Mutational analysis of a minibinder against an Hda lid domain-containing protein

The target is an Hda lid domain-containing protein from Sphingomonadales, possibly a single domain of it. Its binding site spans helices, loops and a short stretch of strand, and the binder is a 93-residue miniprotein.

Target sequence: MAPTPDSPSQIALPLAPRAGDAPRRIVIGNANAPVIEALSDPARWPFGTAVLTGPPRSGKSLIGEWAAGRGIAVIDGADREDEHALFHRWNAGQEGGARAGQPLLLIADRQPWRAALPDLASRLGGSLQLAIGAPDDAMAAQLIEALAEQRGLSLAEGAADYLVPRAERSFAGLERLVLAIDRISLERQVPATMSVWRAALEALNGPEQGRLI

Starting binder: DYFEIIEISAELGYDFDLDDLIDAAENADEGQIEFDFTDDDGDDMLANVAFLYGDGGPDSDYAKLVIIVYKKNPDNPEILSFADVYILELKRQ

Computed backbone of the complex, before any changes:
Amino acid sequence: MAPTPDSPSQIALPLAPRAGDAPRRIVIGNANAPVIEALSDPARWPFGTAVLTGPPRSGKSLIGEWAAGRGIAVIDGADREDEHALFHRWNAGQEGGARAGQPLLLIADRQPWRAALPDLASRLGGSLQLAIGAPDDAMAAQLIEALAEQRGLSLAEGAADYLVPRAERSFAGLERLVLAIDRISLERQVPATMSVWRAALEALNGPEQGRLI
Amino acid sequence: DYFEIIEISAELGYDFDLDDLIDAAENADEGQIEFDFTDDDGDDMLANVAFLYGDGGPDSDYAKLVIIVYKKNPDNPEILSFADVYILELKRQ
């Protein structure tokens, strides 16, 4: 039986399936719960605008897809857009207000995002700032499970208890760990049990002086 | 000359010195400041304050001050939850 989640706040958000793509889901936990809460009530946003940042592979684009499904205008990669166009888009939400003023979410990959156009920088400074944090142990366990499920990988009982304390604590690191487990299990033609988990951790962390592997 | 407050979007829930914030934000790099504080319940908070000139830029007779308040997660202060926002309408005197 798969491990039961330890946190009652961990709820996957449904996303519309896309043709030709495997389904994906957003794991909700400590790192993104405040972001999801703010996105659920865009009427409170100053000037109807929010900026979302976060570490690589943290699900910013998936959160953007979810927000778009809720009627929020989303510009993914806003920090790479023409700044004059963004300035006018920001102002457009103010001028027709509610009738033209769909809430606006700007997703940026750069941290910090420092706009060169002073008028835009000023407007962004008055916008709500949303940042995805780092996953705690409970969220890391859920991320490992979700990533394994996405790949059709069955992890033996106790995987999260073993892996979470030993894994790089980042979204990208957890993804690489699950991918390494999947690859090694397939290459050796064995189930994803403890020996595979240790091999994956060694492959990613490498030998370190004094390591127990 | 200086900017006076002609309207505030909501009753303040915090003991801010608004005149000091207006002056500090107007004179700050990019018109923005932030600071930590503790609310009446003892929660750790963060305020972001932005000064926005009205149409015409620095020559405008009008401006806004935006105060966005976040609560810090007690277990991980880097995780911030949106708590409150205040928008002050300002007029140059």
């Amino acid at each position: 039986m798969a491990p039961t989640p330890d946190s009652p706040s961990q709820i996957a958000l449904p996303l519309a399936p896309r043709a030709g793509d495997a389904p994906r889901r957003i794991v909700i936990g400590n790192a993104n719960a405040p972001v999801i809460e703010a996105l659920s009530d865009p009427a409170r946003w100053p000037f109807g605008t929010a900026v979302l940042t976060g570490p690589p592979r943290s699900g910013k684009s998936l959160i953007g897809e979810w927000a778009a499904g809720r009627g929020i205008a989303v510009i993914d990669g806003a920090d790479r857009e023409d700044e004059h166009a963004l300035f006018h888009r920001w102002n457009a939400g103010q001028e027709g207000g509610a009738r033209a003023g769909q809430p606006l979410l700007l997703i940026a990959d750069r941290q910090p995002w420092r706009a060169a156009l002073p008028d835009l920088a000023s407007r962004l400074g008055g916008s709500l700032q949303l940042a995805i944090g780092a996953p705690d142990d409970a969220m890391a366990a859920q991320l490992i499970e979700a990533l394994a499920e996405q790949r059709g990988l069955s992890l033996a009982e106790g995987a999260a208890d073993y892996l979470v304390p030993r894994a790089e604590r980042s979204f990208a690191g957890l993804e690489r760990l699950v991918l390494a487990i999947d690859r090694i299990s397939l290459e050796r033609q064995v189930p994803a049990t403890m020996s595979v988990w240790r091999a994956a951790l060694e492959a990613l962390n490498g030998p370190e002086q004094g390591r127990l592997i | 000359d200086y900017f006076e407050i002609i309207e505030i979007s909501a009753e303040l829930g915090y003991d801010f010195d608004l005149d000091d914030l207006i002056d500090a934000a107007e004179n700050a790099d990019e018109g923005q400041i932030e600071f930590d504080f503790t609310d009446d319940d003892g929660d750790d908070m963060l305020a972001n304050v932005a000064f926005l000139y009205g149409d015409g830029g620095p020559d405008s007779d009008y401006a806004k001050l935006v105060i966005i308040v976040y609560k810090k997660n007690p277990d991980n202060p880097e995780i911030l939850s949106f708590a409150d926002v205040y928008i002050l309408e300002l007029k140059r005197q």

The site offers nonpolar surface at Pro34, Pro46, Phe47 and Leu128, along with Gly125 and Gly126, which lack side chains. The starting binder covers it mainly with strand residues and hydrogen-bonds to target Arg44, Ala121 and Gln129. All structures, and all verdicts on binding, are computed rather than measured. Each mutant is made from and compared with the current lead, the best binder so far.

(1) If we introduce Lys64Leu, Val66Gln and Phe82Glu, the prediction is much looser binding. Originally, binder Lys64 and Val66 rest on target Phe47, and binder Phe82 lies against target Arg44 and Leu128. The mutant cannot be placed reliably. Polar groups at 66 and 82 probably suit this surface poorly, though the three effects are not separated.

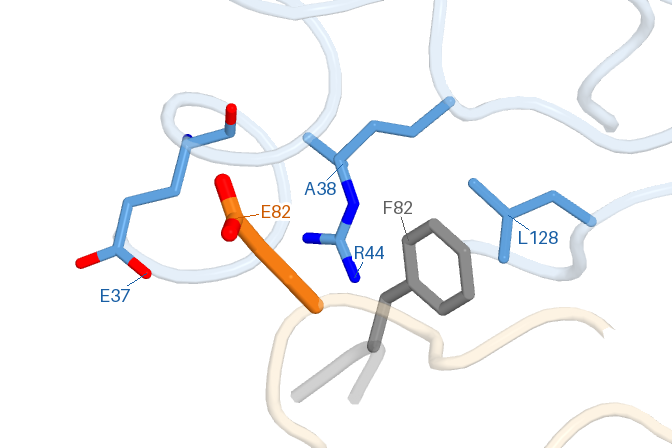
Phe82Glu overlaid on the earlier pose, with the old side chain gray, the new one orange, and target Glu37, Ala38, Arg44 and Leu128 blue. Throughout, dashed lines are the polar contacts of just the one model drawn; the description keeps to bonds found in a majority of the models.

(2) Given Glu30Asn and Phe51Asn, the mutant is expected to fall short of the current lead in binding. The original residues only graze target Arg114 and Ser122, respectively, so contacts do little to explain why no dependable complex emerges. Phe51 may instead support the binder's own fold.

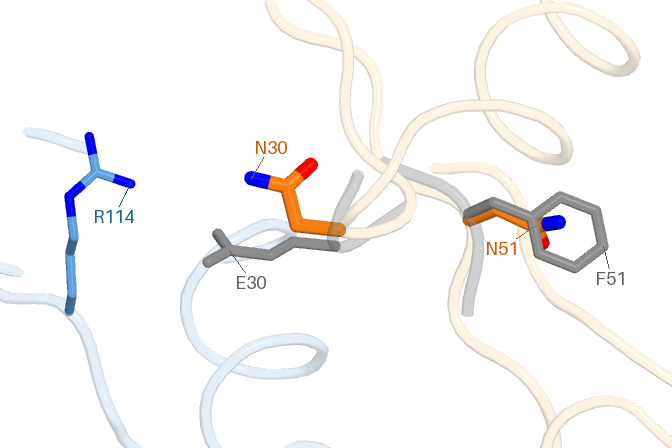
Glu30Asn and Phe51Asn overlaid on the earlier pose, with target Arg114.

(3) The predicted affinity of the Ile68Trp, Leu80Phe mutant comes out far behind the current lead. Binder Ile68 sits against target Pro46 and Leu128, while binder Leu80 hardly reaches target Pro34. The mutant's placement is uncertain, plausibly because an indole is too large for the space isoleucine fills.

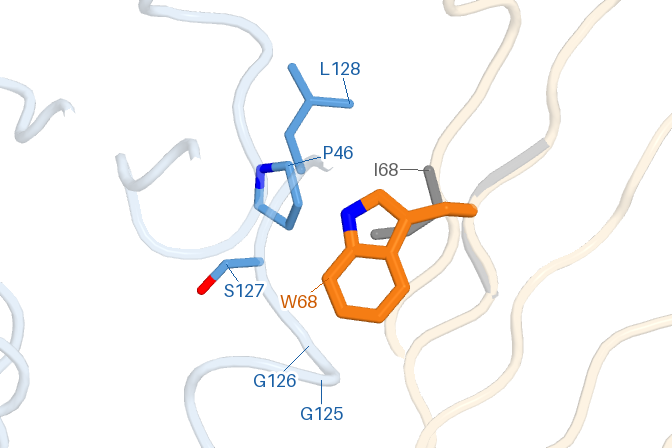
Ile68Trp overlaid on the earlier pose, with target Pro46, Gly126 and Leu128.

(4) With Leu52Asp, Tyr70Phe and Phe82Asp, the binder is expected to bind much less tightly. Binder Leu52 contacts target Phe47 and Arg123, and binder Tyr70 and Phe82 both touch target Leu128. Aspartates bring charge to these packing positions, and phenylalanine lacks the hydroxyl that likely bonds Tyr70 to the target Gln129 backbone. Either could explain the absence of a well-defined complex.

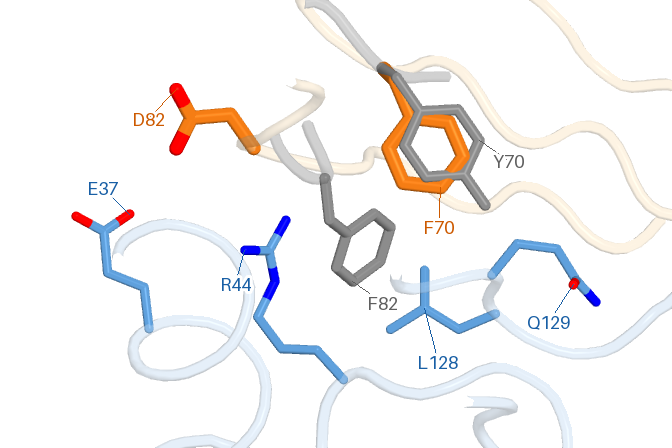
Tyr70Phe and Phe82Asp overlaid on the earlier pose, with target Arg44, Leu128 and Gln129.

(5) Introducing Asp84Gln and Ile87Trp gives much looser modelled binding. Binder Asp84 only brushes target Arg44, whereas binder Ile87 leans on target Phe47. Crowding by tryptophan is a reasonable guess, but the new contacts cannot be assigned with confidence.

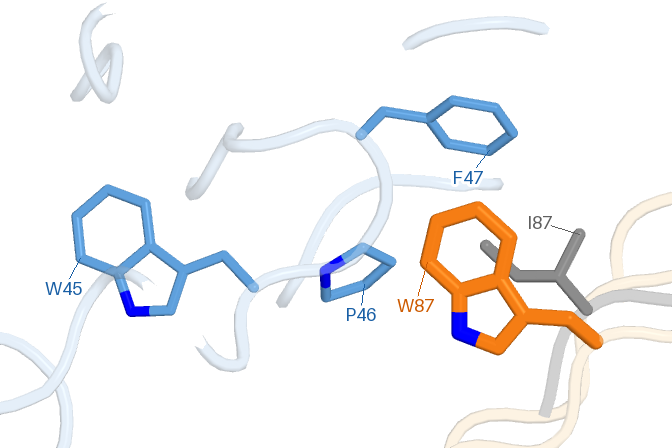
Ile87Trp with target Trp45, Pro46 and Phe47.

(6) Given Gly31Gln, the mutant is expected to surpass the current lead in binding by a wide margin. Neither residue at this loop position holds a steady target contact, although binder Ile87 now also reaches target Pro46. The effect appears indirect, perhaps because replacing a flexible glycine restricts the loop. Gly31Gln is carried forward.

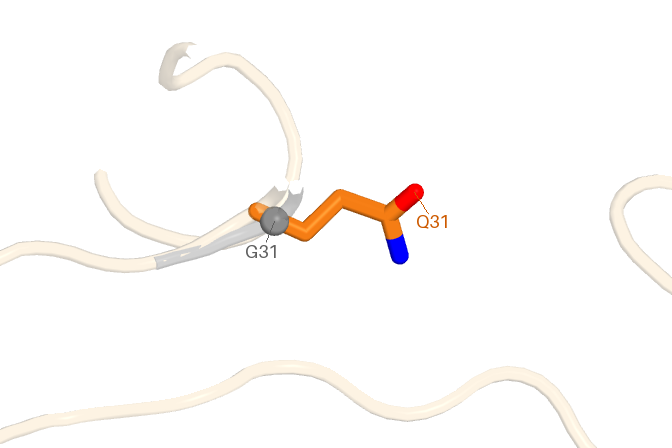
Gly31Gln, with no target residue near enough to draw.

(7) The computed affinity of the Ser81Trp mutant, set against the current lead, comes out far behind. Binder Ser81, on the fifth strand, touches target Pro34. With tryptophan there, no reliable arrangement is found, suggesting that this version of the binder does not readily accommodate the large ring.

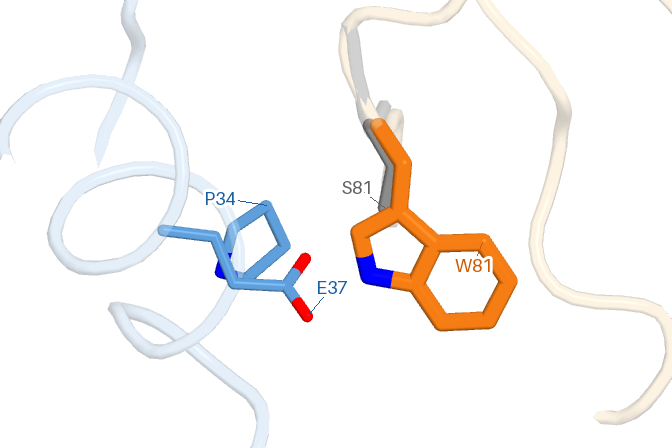
Ser81Trp overlaid on the earlier pose, with target Pro34 and Glu37.

(8) With Val66Lys and Leu80Ile, the binder is expected to bind far less tightly. Binder Val66 fits against target Phe47 and Gly126, while binder Leu80 is peripheral. The mutant has no convincing docked position, and burying a long, charged lysine in place of valine is the likelier cause.

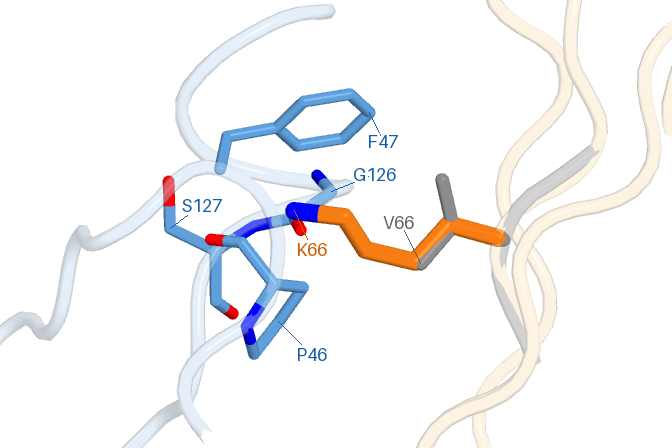
Val66Lys overlaid on the earlier pose, with target Pro46, Phe47 and Gly126.

(9) If we introduce Gln32Phe and Ser81Trp, we see tighter predicted binding. Binder position 32 gives up a hydrogen bond to the target Ala121 backbone, keeps target Gly125 and adds packing against Gln129. Binder Trp81 spreads across target Ala33, Pro34 and Glu37. Elsewhere, binder Gln31 engages target Ala115 and Ala121, the binder Tyr53 backbone bonds to target Arg123, and binder Ile79 leaves target Asn30. Only Gln32Phe distinguishes this mutant from mutant 7, so it accounts for the reversal, perhaps by seating the binder in a way that admits the indole. Whether Trp81 itself helps is unresolved. Both mutations are carried forward.

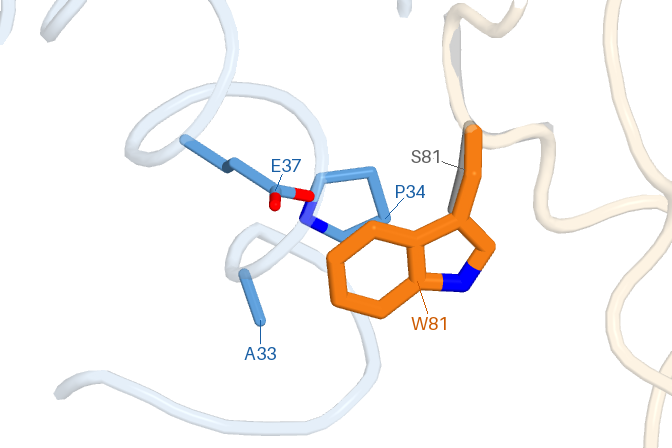
Ser81Trp with target Ala33, Pro34 and Glu37.

(10) Given Gln31Arg and Ile87Val, binding is expected to fall far short of the current lead. Binder Gln31 lies against target Arg114 and Ala121 and bonds to the Ala115 backbone; arginine trades these contacts for a salt bridge with target Asp119. The shorter valine at 87 loses hold of target Pro46 and Phe47. The new ion pair apparently cannot repay the combined losses.

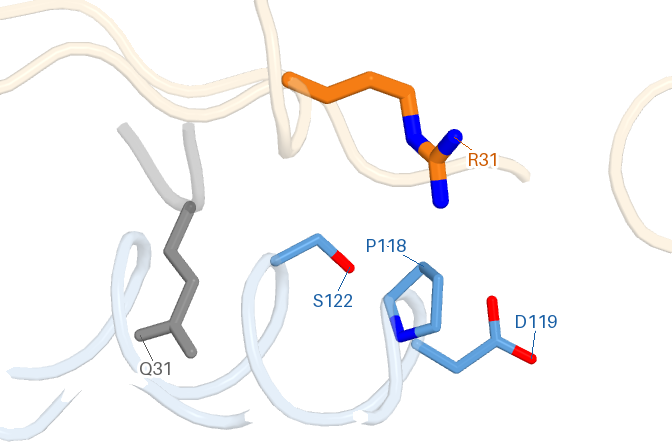
Gln31Arg, with the earlier binder overlaid on the new pose, beside target Pro118, Asp119 and Ser122.

(11) The modelled affinity of the Asp29Thr, Phe32Leu, Phe82Met mutant comes out behind. Binder position 29 loses its backbone hydrogen bond to target Arg114, and binder Leu32 keeps target Gly125 but no longer reaches Gln129. Binder Met82 retains target Arg44 and Leu128. Flat rings may cover these surfaces better, although the lost bond could matter as much.

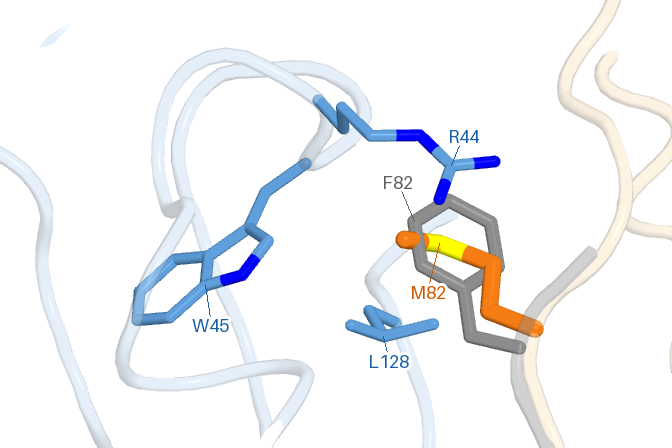
Phe82Met with target Arg44, Trp45 and Leu128.

(12) With Leu52Tyr and Ile79Glu, the binder is expected to bind much less tightly. In the current lead, Leu52 nestles among target Phe47, Ser122 and Arg123, and binder Ile79 meets target Pro34 and Gly133. The mutant complex is poorly defined. Tyrosine may be too bulky, and glutamate may be a poor partner for proline and glycine.

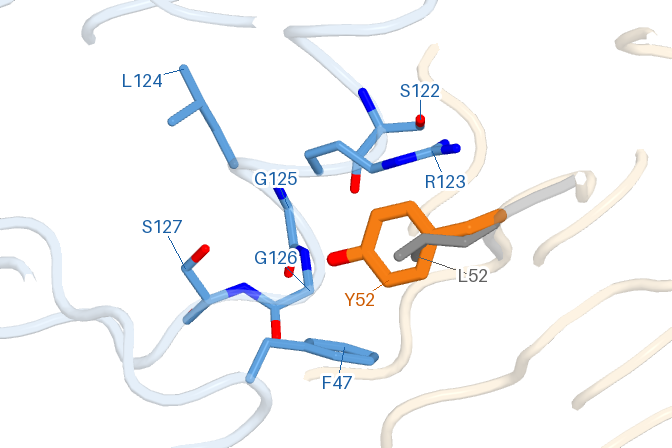
Leu52Tyr overlaid on the earlier pose, with target Phe47, Ser122 and Arg123.

(13) Introducing Gln31His, Ala50Asn and Ile68Tyr yields much looser predicted binding. The binder docks differently: His31 loses the glutamine's contacts, Asn50 loses alanine's contact with target Gly125, and position 68 moves from target Pro46 and Leu128 to target Ile28 and Glu37, hydrogen-bonding to the latter. Larger side chains at 50 and 68 may prevent the original close approach.

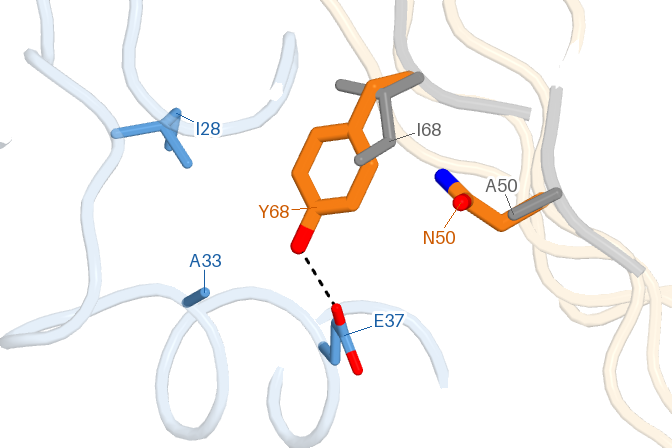
Ile68Tyr and Ala50Asn, with the earlier binder overlaid on the new pose, beside target Ile28, Ala33 and Glu37.

(14) Given Phe51Gln, Leu52Asn and Trp81Val, the mutant is expected to trail the current lead in binding by a wide margin. Binder Phe51 scarcely meets the target, but Leu52 helps cover target Phe47, and binder Trp81 spans the target helix around Pro34. No trustworthy placement remains, consistent with polar amides on the third strand and a smaller residue at 81 removing nonpolar coverage.

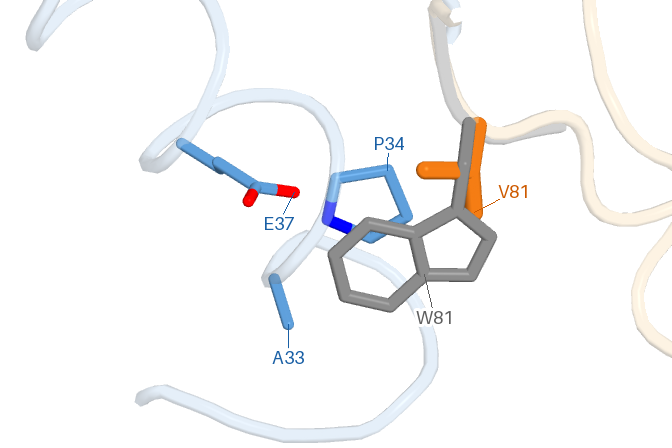
Trp81Val overlaid on the earlier pose, with target Ala33, Pro34 and Glu37.

(15) The predicted affinity of the Leu52Gln, Lys64Ala, Asp84Arg mutant comes out far behind. Binder Leu52 and Lys64 both contact target Phe47, the lysine presumably through its methylene groups. The mutations may uncover that ring while putting positive charge near target Arg44, though the mutant's geometry is too uncertain to confirm this.

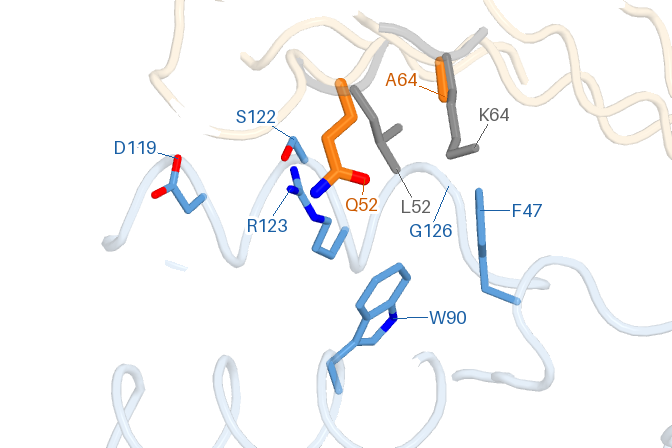
Leu52Gln and Lys64Ala overlaid on the earlier pose, with target Phe47, Ser122 and Arg123.

(16) With Leu46Arg, Leu52Ile and Asn76Asp, the binder is expected to bind more tightly. Binder Ile52 preserves leucine's contacts with target Phe47, Ser122 and Arg123, while binder positions 46 and 76 make no lasting target contact before or after. Binder Ile79 regains target Asn30 and releases Gly133, and the binder Tyr53 backbone bond disappears. These shifts do not clearly explain the gain, and no single mutation can be credited. All three are carried forward.

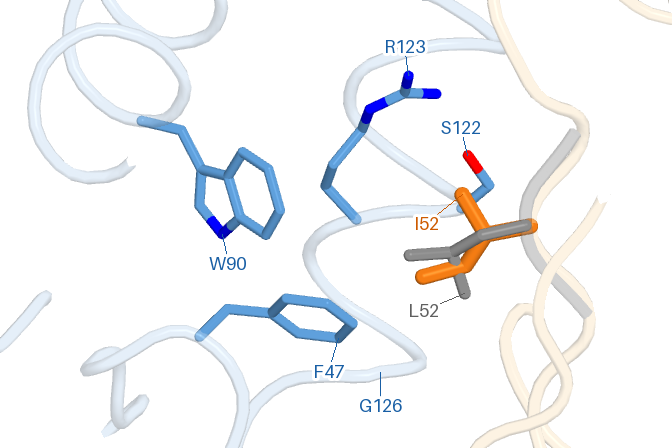
Leu52Ile with target Phe47, Ser122 and Arg123.

Mutant 16 is the best design overall, with a confidently modelled interface and much better predicted binding than the start. It carries Gly31Gln, Gln32Phe, Leu46Arg, Leu52Ile, Asn76Asp and Ser81Trp.

Final binder: DYFEIIEISAELGYDFDLDDLIDAAENADEQFIEFDFTDDDGDDMRANVAFIYGDGGPDSDYAKLVIIVYKKNPDDPEILWFADVYILELKRQ

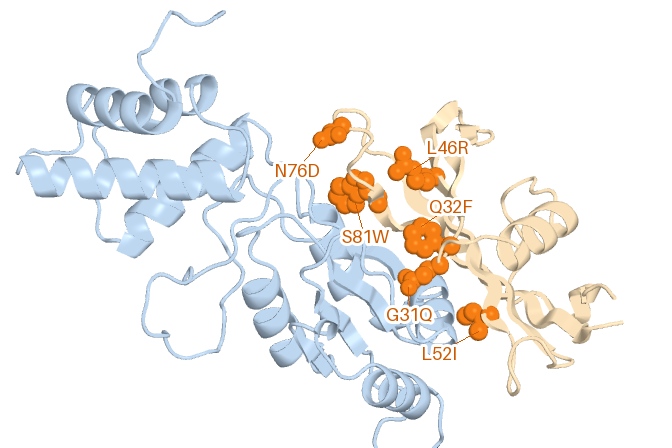
The final complex, with the target pale blue, the binder pale orange and side chains that differ from the start as orange spheres.

The predictions favor a binder that covers target Pro46, Phe47, Gly125, Gly126 and Leu128 with compact nonpolar side chains: alanine at 50, isoleucine or leucine at 52, valine at 66 and 85, and isoleucine at 68 and 87. Binder Lys64, Tyr70 and Phe82 extend this patch, with hydrogen bonds from binder Tyr70 and Ala83 to target Gln129 and Arg44. In the binder loop, they favor glutamine at 31, which finally bonds to the backbone of target Trp113 and Ala115, and phenylalanine at 32. Binder Ile79 and Trp81 cover target Pro34, but the tryptophan succeeds only alongside Phe32. The predictions argue against new charged or polar groups at 52, 66, 79 and 82, large aromatics at 52, 68 and 87, and shorter side chains around target Phe47, although these cautions rest on mutants with several mutations at once.